# Designing a minibinder for an AMMECR1 domain-containing protein

The target is an AMMECR1 domain-containing protein from Pezizomycotina.

Target sequence: MATTDHCLVCFEALDAHLNHRKALDLEEIQEKLAHASAPKALDDPTLQHLVVPDASTSSSSSSTSLSVSTPATSTSSLPIAPTSAPLFVTWNTMEDGEASLRGCIGTFEAQDLSEGIAEYALVSALQDTRFSPIRKTELPSLQVAVTLLTDFEEVDDMFDWEIGVHGIRLSFYDRGRRYGSTYLPDVASEQGWTKDETLFSLIRKAGWMGSRGRWKDLELKVTRYQGKKTTLEYADFKKWRDSLKE

Starting binder: NIIDYVFFEGNENTKARKELFEKLRELKEKSNLSLEEQLEIMIEEFEKVKIKGSKESLKNFFQIGFFILFDEDLSEEESEKYTEELIKILQ

All structures and binding effects described here come from computer prediction, not laboratory measurement.

## Binder helix 3 and its surroundings

Each mutant is compared with its parent, the best design so far. In the starting binder, N60 in helix 3 hydrogen-bonds to target S201, while loop residue E72 has no steady contact. Do N60L and E72K send binding up, down, or leave it flat?

Prediction: Up, and this mutant becomes the parent. L60 packs against target R204 and K205, while K72 stays unengaged. Leucine plausibly suits the hydrocarbon stems of those side chains, though neither substitution is tested alone.

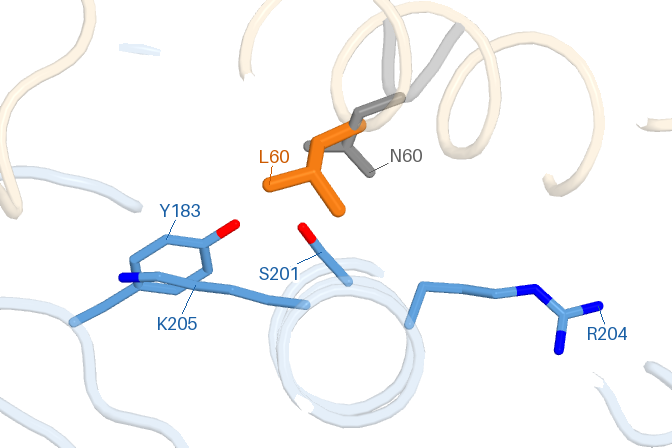
N60L near target S201, R204 and K205, with the old side chain gray, the new one orange and target residues blue. Only one of the repeated predictions is pictured each time, with dashes for its possible hydrogen bonds; the text counts only contacts that most of the models share.

Binder I3, in the N-terminal loop, grazes target G106. F67, in helix 3, packs against target D196, E197, F200, R212 and W215. Is I3H with F67I a gain-of-binding mutant?

Prediction: No, it loses binding. H3 only brushes target I105, and I67 keeps just F200 and R212. Isoleucine probably cannot span the pocket as a ring does.

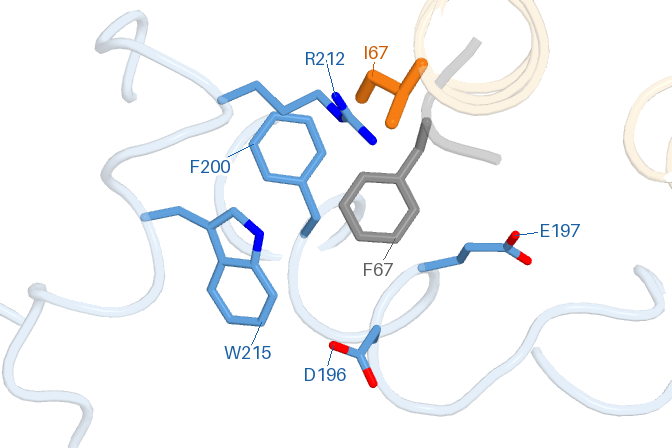
F67I with target D196, E197, F200, R212 and W215.

Binder K18, in helix 1, hydrogen-bonds to the target S189 backbone and rests on E190. F66 skims target R212, beside F67 in its pocket. What do K18P, F66Q and F67L do to binding strength?

Prediction: It decreases sharply, and no reliable pose emerges. Proline may disrupt helix 1 while helix 3 loses aromatic bulk, but these effects cannot be separated.

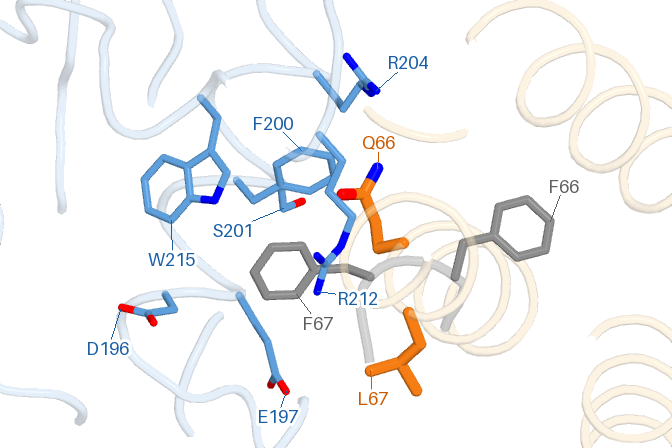
F67L and F66Q, overlaid on the parent's pose, near target F200, R212 and W215.

Binder T14, in helix 1, touches target E190, and I64, in helix 3, packs against target W193, E197 and S201. E80, in helix 4, has no steady partner. Which way does binding move with T14R, I64S and E80F?

Prediction: Far down. R14 gains a salt bridge to target E190 and F80 finds no partner, while S64 retains only W193. Losing hydrophobic packing at 64 may outweigh the new charge pair.

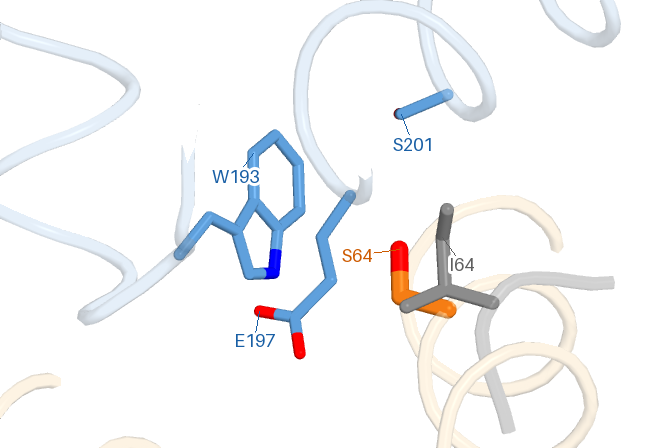
I64S with target W193, E197 and S201.

Binder F7, in the N-terminal loop, lies against target C104, and F67 still fills its pocket. Does adding a hydroxyl to each, through F7Y and F67Y, gain binding?

Prediction: Yes, and both tyrosines carry forward. Y7 packs on target L101. Y67 preserves the ring's packing and adds hydrogen bonds to target D196 and W215, suggesting a pocket that suits an aromatic with a polar tip. Binder L74 and E76 also gain backbone hydrogen bonds with target R212.

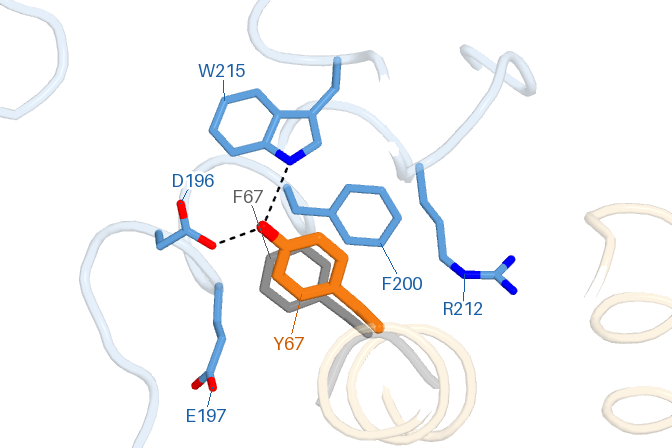
F67Y with target D196, E197, F200, R212 and W215.

## Around target E197 and R212

Binder I68, in helix 3, packs against target E197, and loop residue F70 makes a backbone hydrogen bond to target R212. How do I68T and F70Y affect binding strength?

Prediction: It decreases. Y70 keeps the backbone bond and T68 adds a hydrogen bond to E197, but binder K18 loses its bond to target S189. The local contacts do not explain the decline.

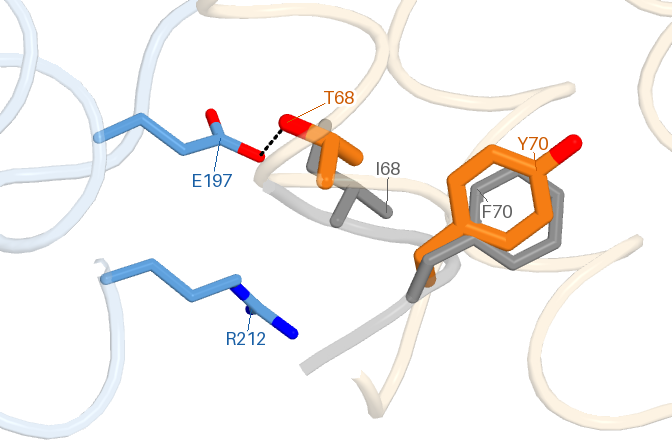
I68T and F70Y with target E197 and R212.

Binder E76, in helix 4, forms salt bridges with target R204 and R212, and I68 rests on target E197. With I68F and E76K, is binding up, down, or flat?

Prediction: Far down. F68 still touches E197, but K76 merely grazes target M209. The pose shifts, and binder Y67 loses target D196. A positive charge beside the arginines is a likely problem, though the bulkier F68 may contribute.

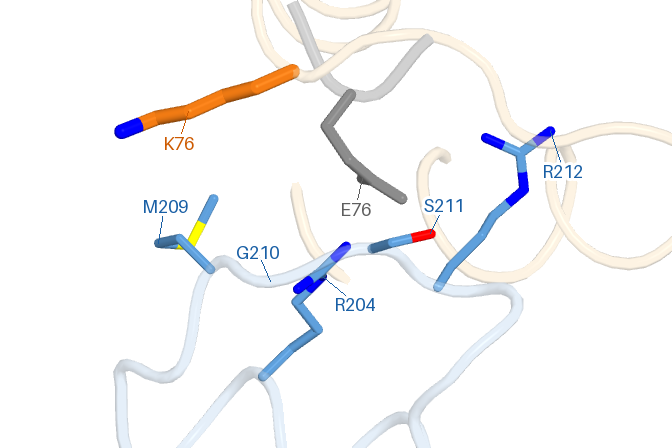
E76K with target R204, M209, S211 and R212.

Binder Q63, in helix 3, lightly touches target F200 and R204. Y67 bonds to target D196 and W215, and E76 bridges R204 and R212. Should Q63E, Y67L and E76D together count as a gain?

Prediction: No, binding is lost relative to the parent. E63 forms a salt bridge with target R204, while the shorter D76 keeps only the R212 bridge. L67 reaches neither D196 nor W215, again suggesting that this pocket prefers a ring.

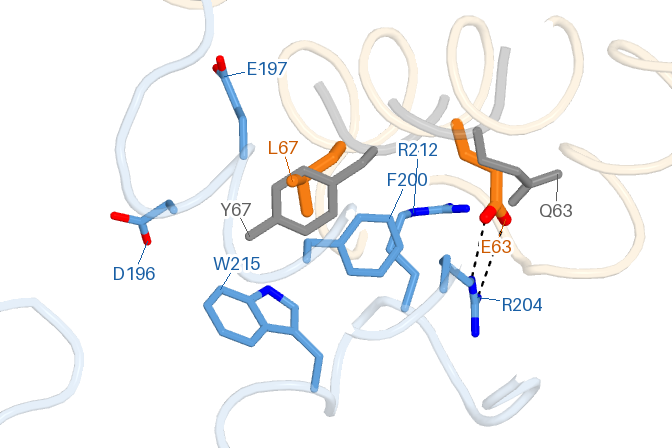
Y67L and Q63E with target D196, F200, R204 and W215.

Binder S75, in the loop before helix 4, brushes target R212, while I68 sits against target E197. What is the impact of I68E and S75D?

Prediction: Binding strength decreases greatly. D75 has no steady contact, and E68 places a negative charge beside E197. Repulsion there could explain why neighboring Y67 loses its hold on target D196.

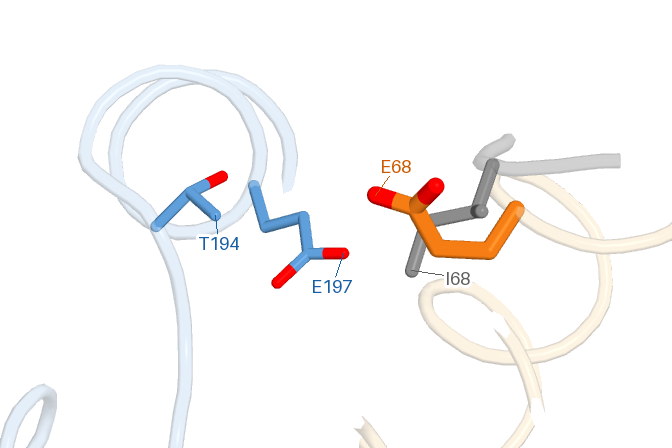
I68E with target T194 and E197.

## The binder's loops and helical face

Binder Y5, in the N-terminal loop, has no lasting contact, and L74 bonds to target R212 through its backbone. Where do Y5W and L74Q take binding?

Prediction: It stays about flat, so the parent stands. W5 only skims target R130 and K205. Q74 preserves the backbone bond, which presumably depends little on the side chain.

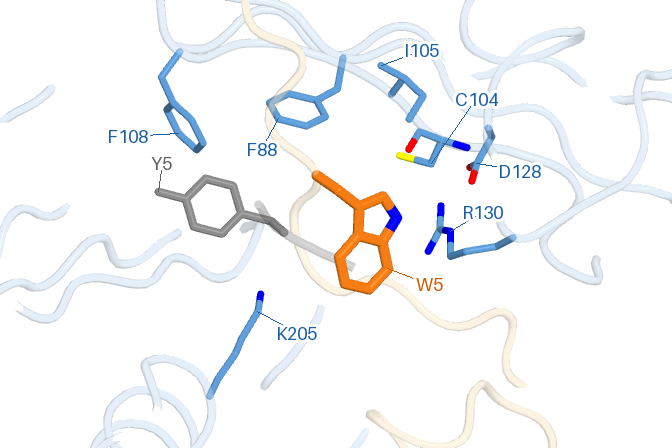
Y5W with target F108, R130 and K205.

Binder T14 grazes target E190, I64 packs against target W193, E197, F200 and S201, and K72 is unengaged. Do T14P, I64V and the reversion K72E yield a gain?

Prediction: Yes, and this becomes the parent. P14 has no steady contact, V64 keeps all but F200, and E72 brushes target S211, G213 and R214. These contacts do not explain the improvement, although valine, unlike serine, preserves most of the packing at 64.

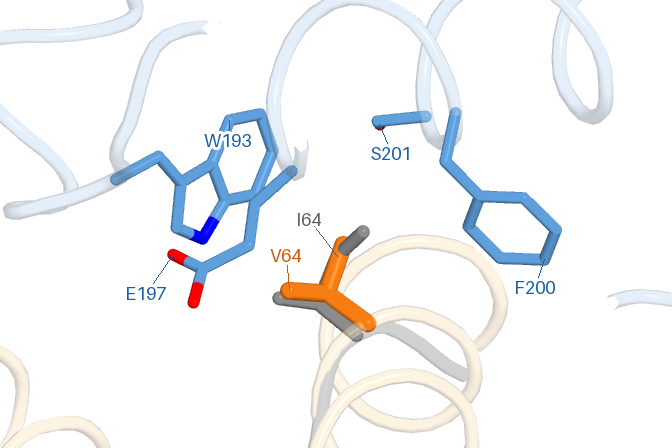
I64V with target W193, E197, F200 and S201.

Binder D4, in the N-terminal loop, lightly touches target Y183, L184, V187 and K205, while E72 skirts target R214. How does binding strength respond to D4F and E72Q?

Prediction: It falls steeply, with no dependable pose. Since an earlier parent tolerates lysine at 72, the large hydrophobic F4 is the likelier cause, though it is not tested alone.

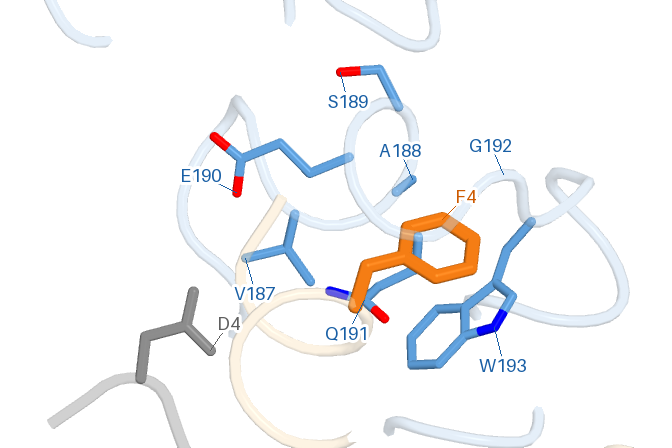
D4F, overlaid on the parent's pose, near target V187, Q191 and W193.

Binder F66 barely reaches target R212, and E76 pairs with target R204 and R212. Up, down, or flat for F66I with E76L?

Prediction: Roughly flat, and neither is kept. I66 has no steady contact. L76 gives up the salt bridges but packs against target F200, R204, W208, M209 and G210, so hydrophobic contact may compensate for lost charge pairing.

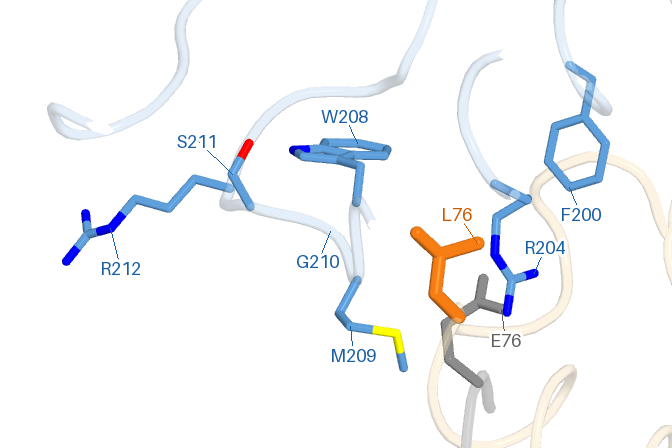
E76L with target F200, R204, W208, M209 and R212.

Binder Y7 rests on target L101, and Q63 grazes target F200 and R204. Is Y7F with Q63L a gain-of-binding mutant?

Prediction: No, binding is about neutral. F7 moves onto target Y183, V187 and W193, and L63 packs on R204. The hydroxyl at 7 seems dispensable, hinting that Y67 drives the earlier tyrosine gain.

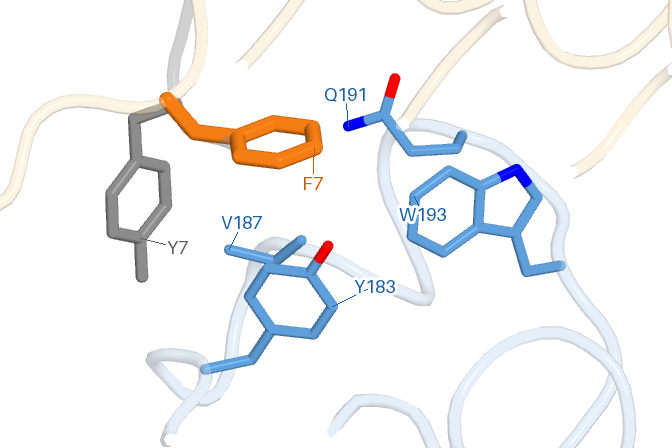
Y7F, with the parent overlaid on the new pose, near target Y183, V187 and W193.

Binder R25, in helix 1, bonds to the target G192 backbone and forms a salt bridge with E197. L60 lies against target R204 and K205, and F66 skims R212. What do R25H, L60F and F66W do to binding strength?

Prediction: It drops substantially. H25 hydrogen-bonds to E197 but loses the salt bridge and the G192 bond. F60 packs on target W193, S201 and K205, while W66 remains peripheral. Losing arginine's reach and charge may matter, as may crowding at 60.

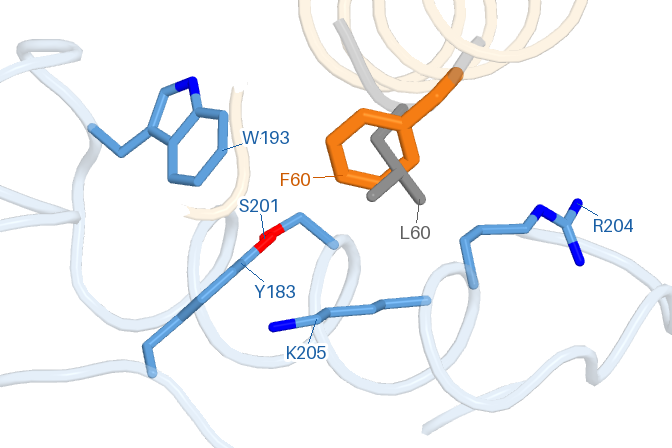
L60F with target W193, S201, R204 and K205.

Binder V6 packs against target Y183 and V187 and makes a backbone bond to Q191. F21, in helix 1, rests on target W193. Which way do V6T and F21S move binding?

Prediction: It is essentially flat, and the parent stays. The pose shifts: T6 grazes target C104, I105 and R130, while S21 bonds to the Q191 backbone and touches G192. New helix 1 contacts with target E190 and Q191 may offset the lost packing.

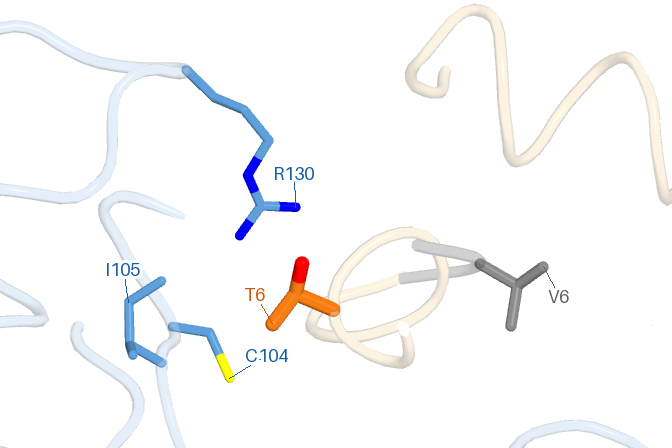
V6T, with the parent overlaid on the new pose, near target C104, I105 and R130.

Binder E9, in the N-terminal loop, touches target F131, and E72 brushes target S211, G213 and R214. Do E9K and E72S gain binding?

Prediction: No, binding is about neutral, and neither is retained. K9 rests on target S100 and S72 has no steady partner, suggesting that neither acidic side chain is essential.

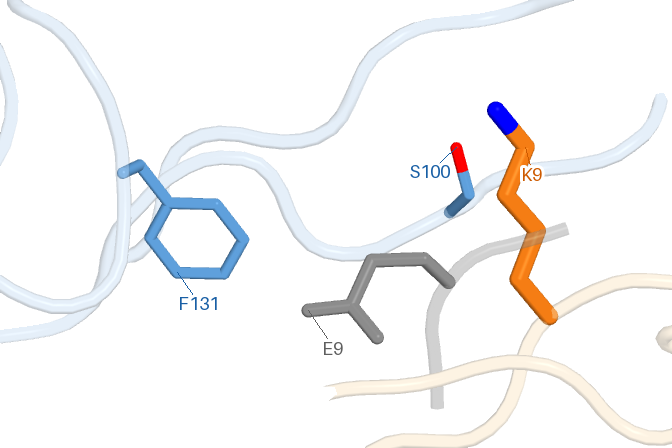
E9K with target S100 and F131.

## What the predictions favor

The best design carries F7Y, T14P, N60L, I64V and F67Y. It has a confidently modelled interface and is predicted to bind far better than the starting binder.

Final binder: NIIDYVYFEGNENPKARKELFEKLRELKEKSNLSLEEQLEIMIEEFEKVKIKGSKESLKLFFQVGFYILFDEDLSEEESEKYTEELIKILQ

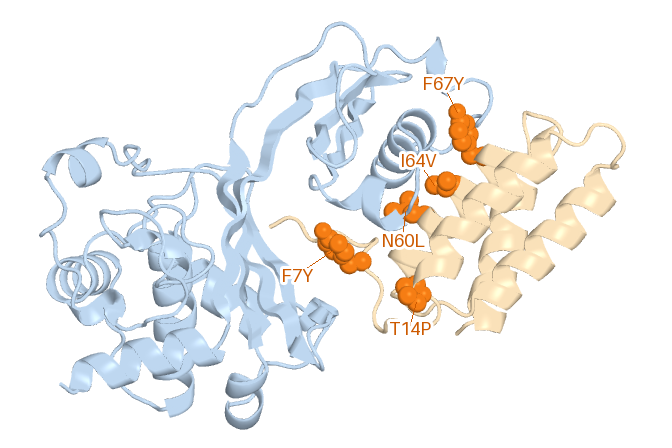
The final complex, with the target pale blue, the binder pale orange and side chains that differ from the start as orange spheres.

The predictions favor a hydrophobic helix 3 face: leucine at binder position 60 against target R204 and K205, valine or isoleucine at 64 against W193, and isoleucine at 68 against E197. At 67 they favor tyrosine, whose ring packs on target F200 while its hydroxyl reaches D196 and W215.

Around that face, they favor arginine at 25 to pair with target E197, glutamate or leucine at 76 near R204, and loop backbone bonds to R212. Binder positions 5, 7, 9, 72 and 74 appear more forgiving.

Most substitutions are tested in combination, so the warnings are inferences. The predictions argue against aliphatic residues at 67, serine at 64, proline at 18 and phenylalanine at 4, and against placing like charges together, as with glutamate at 68 or lysine at 76.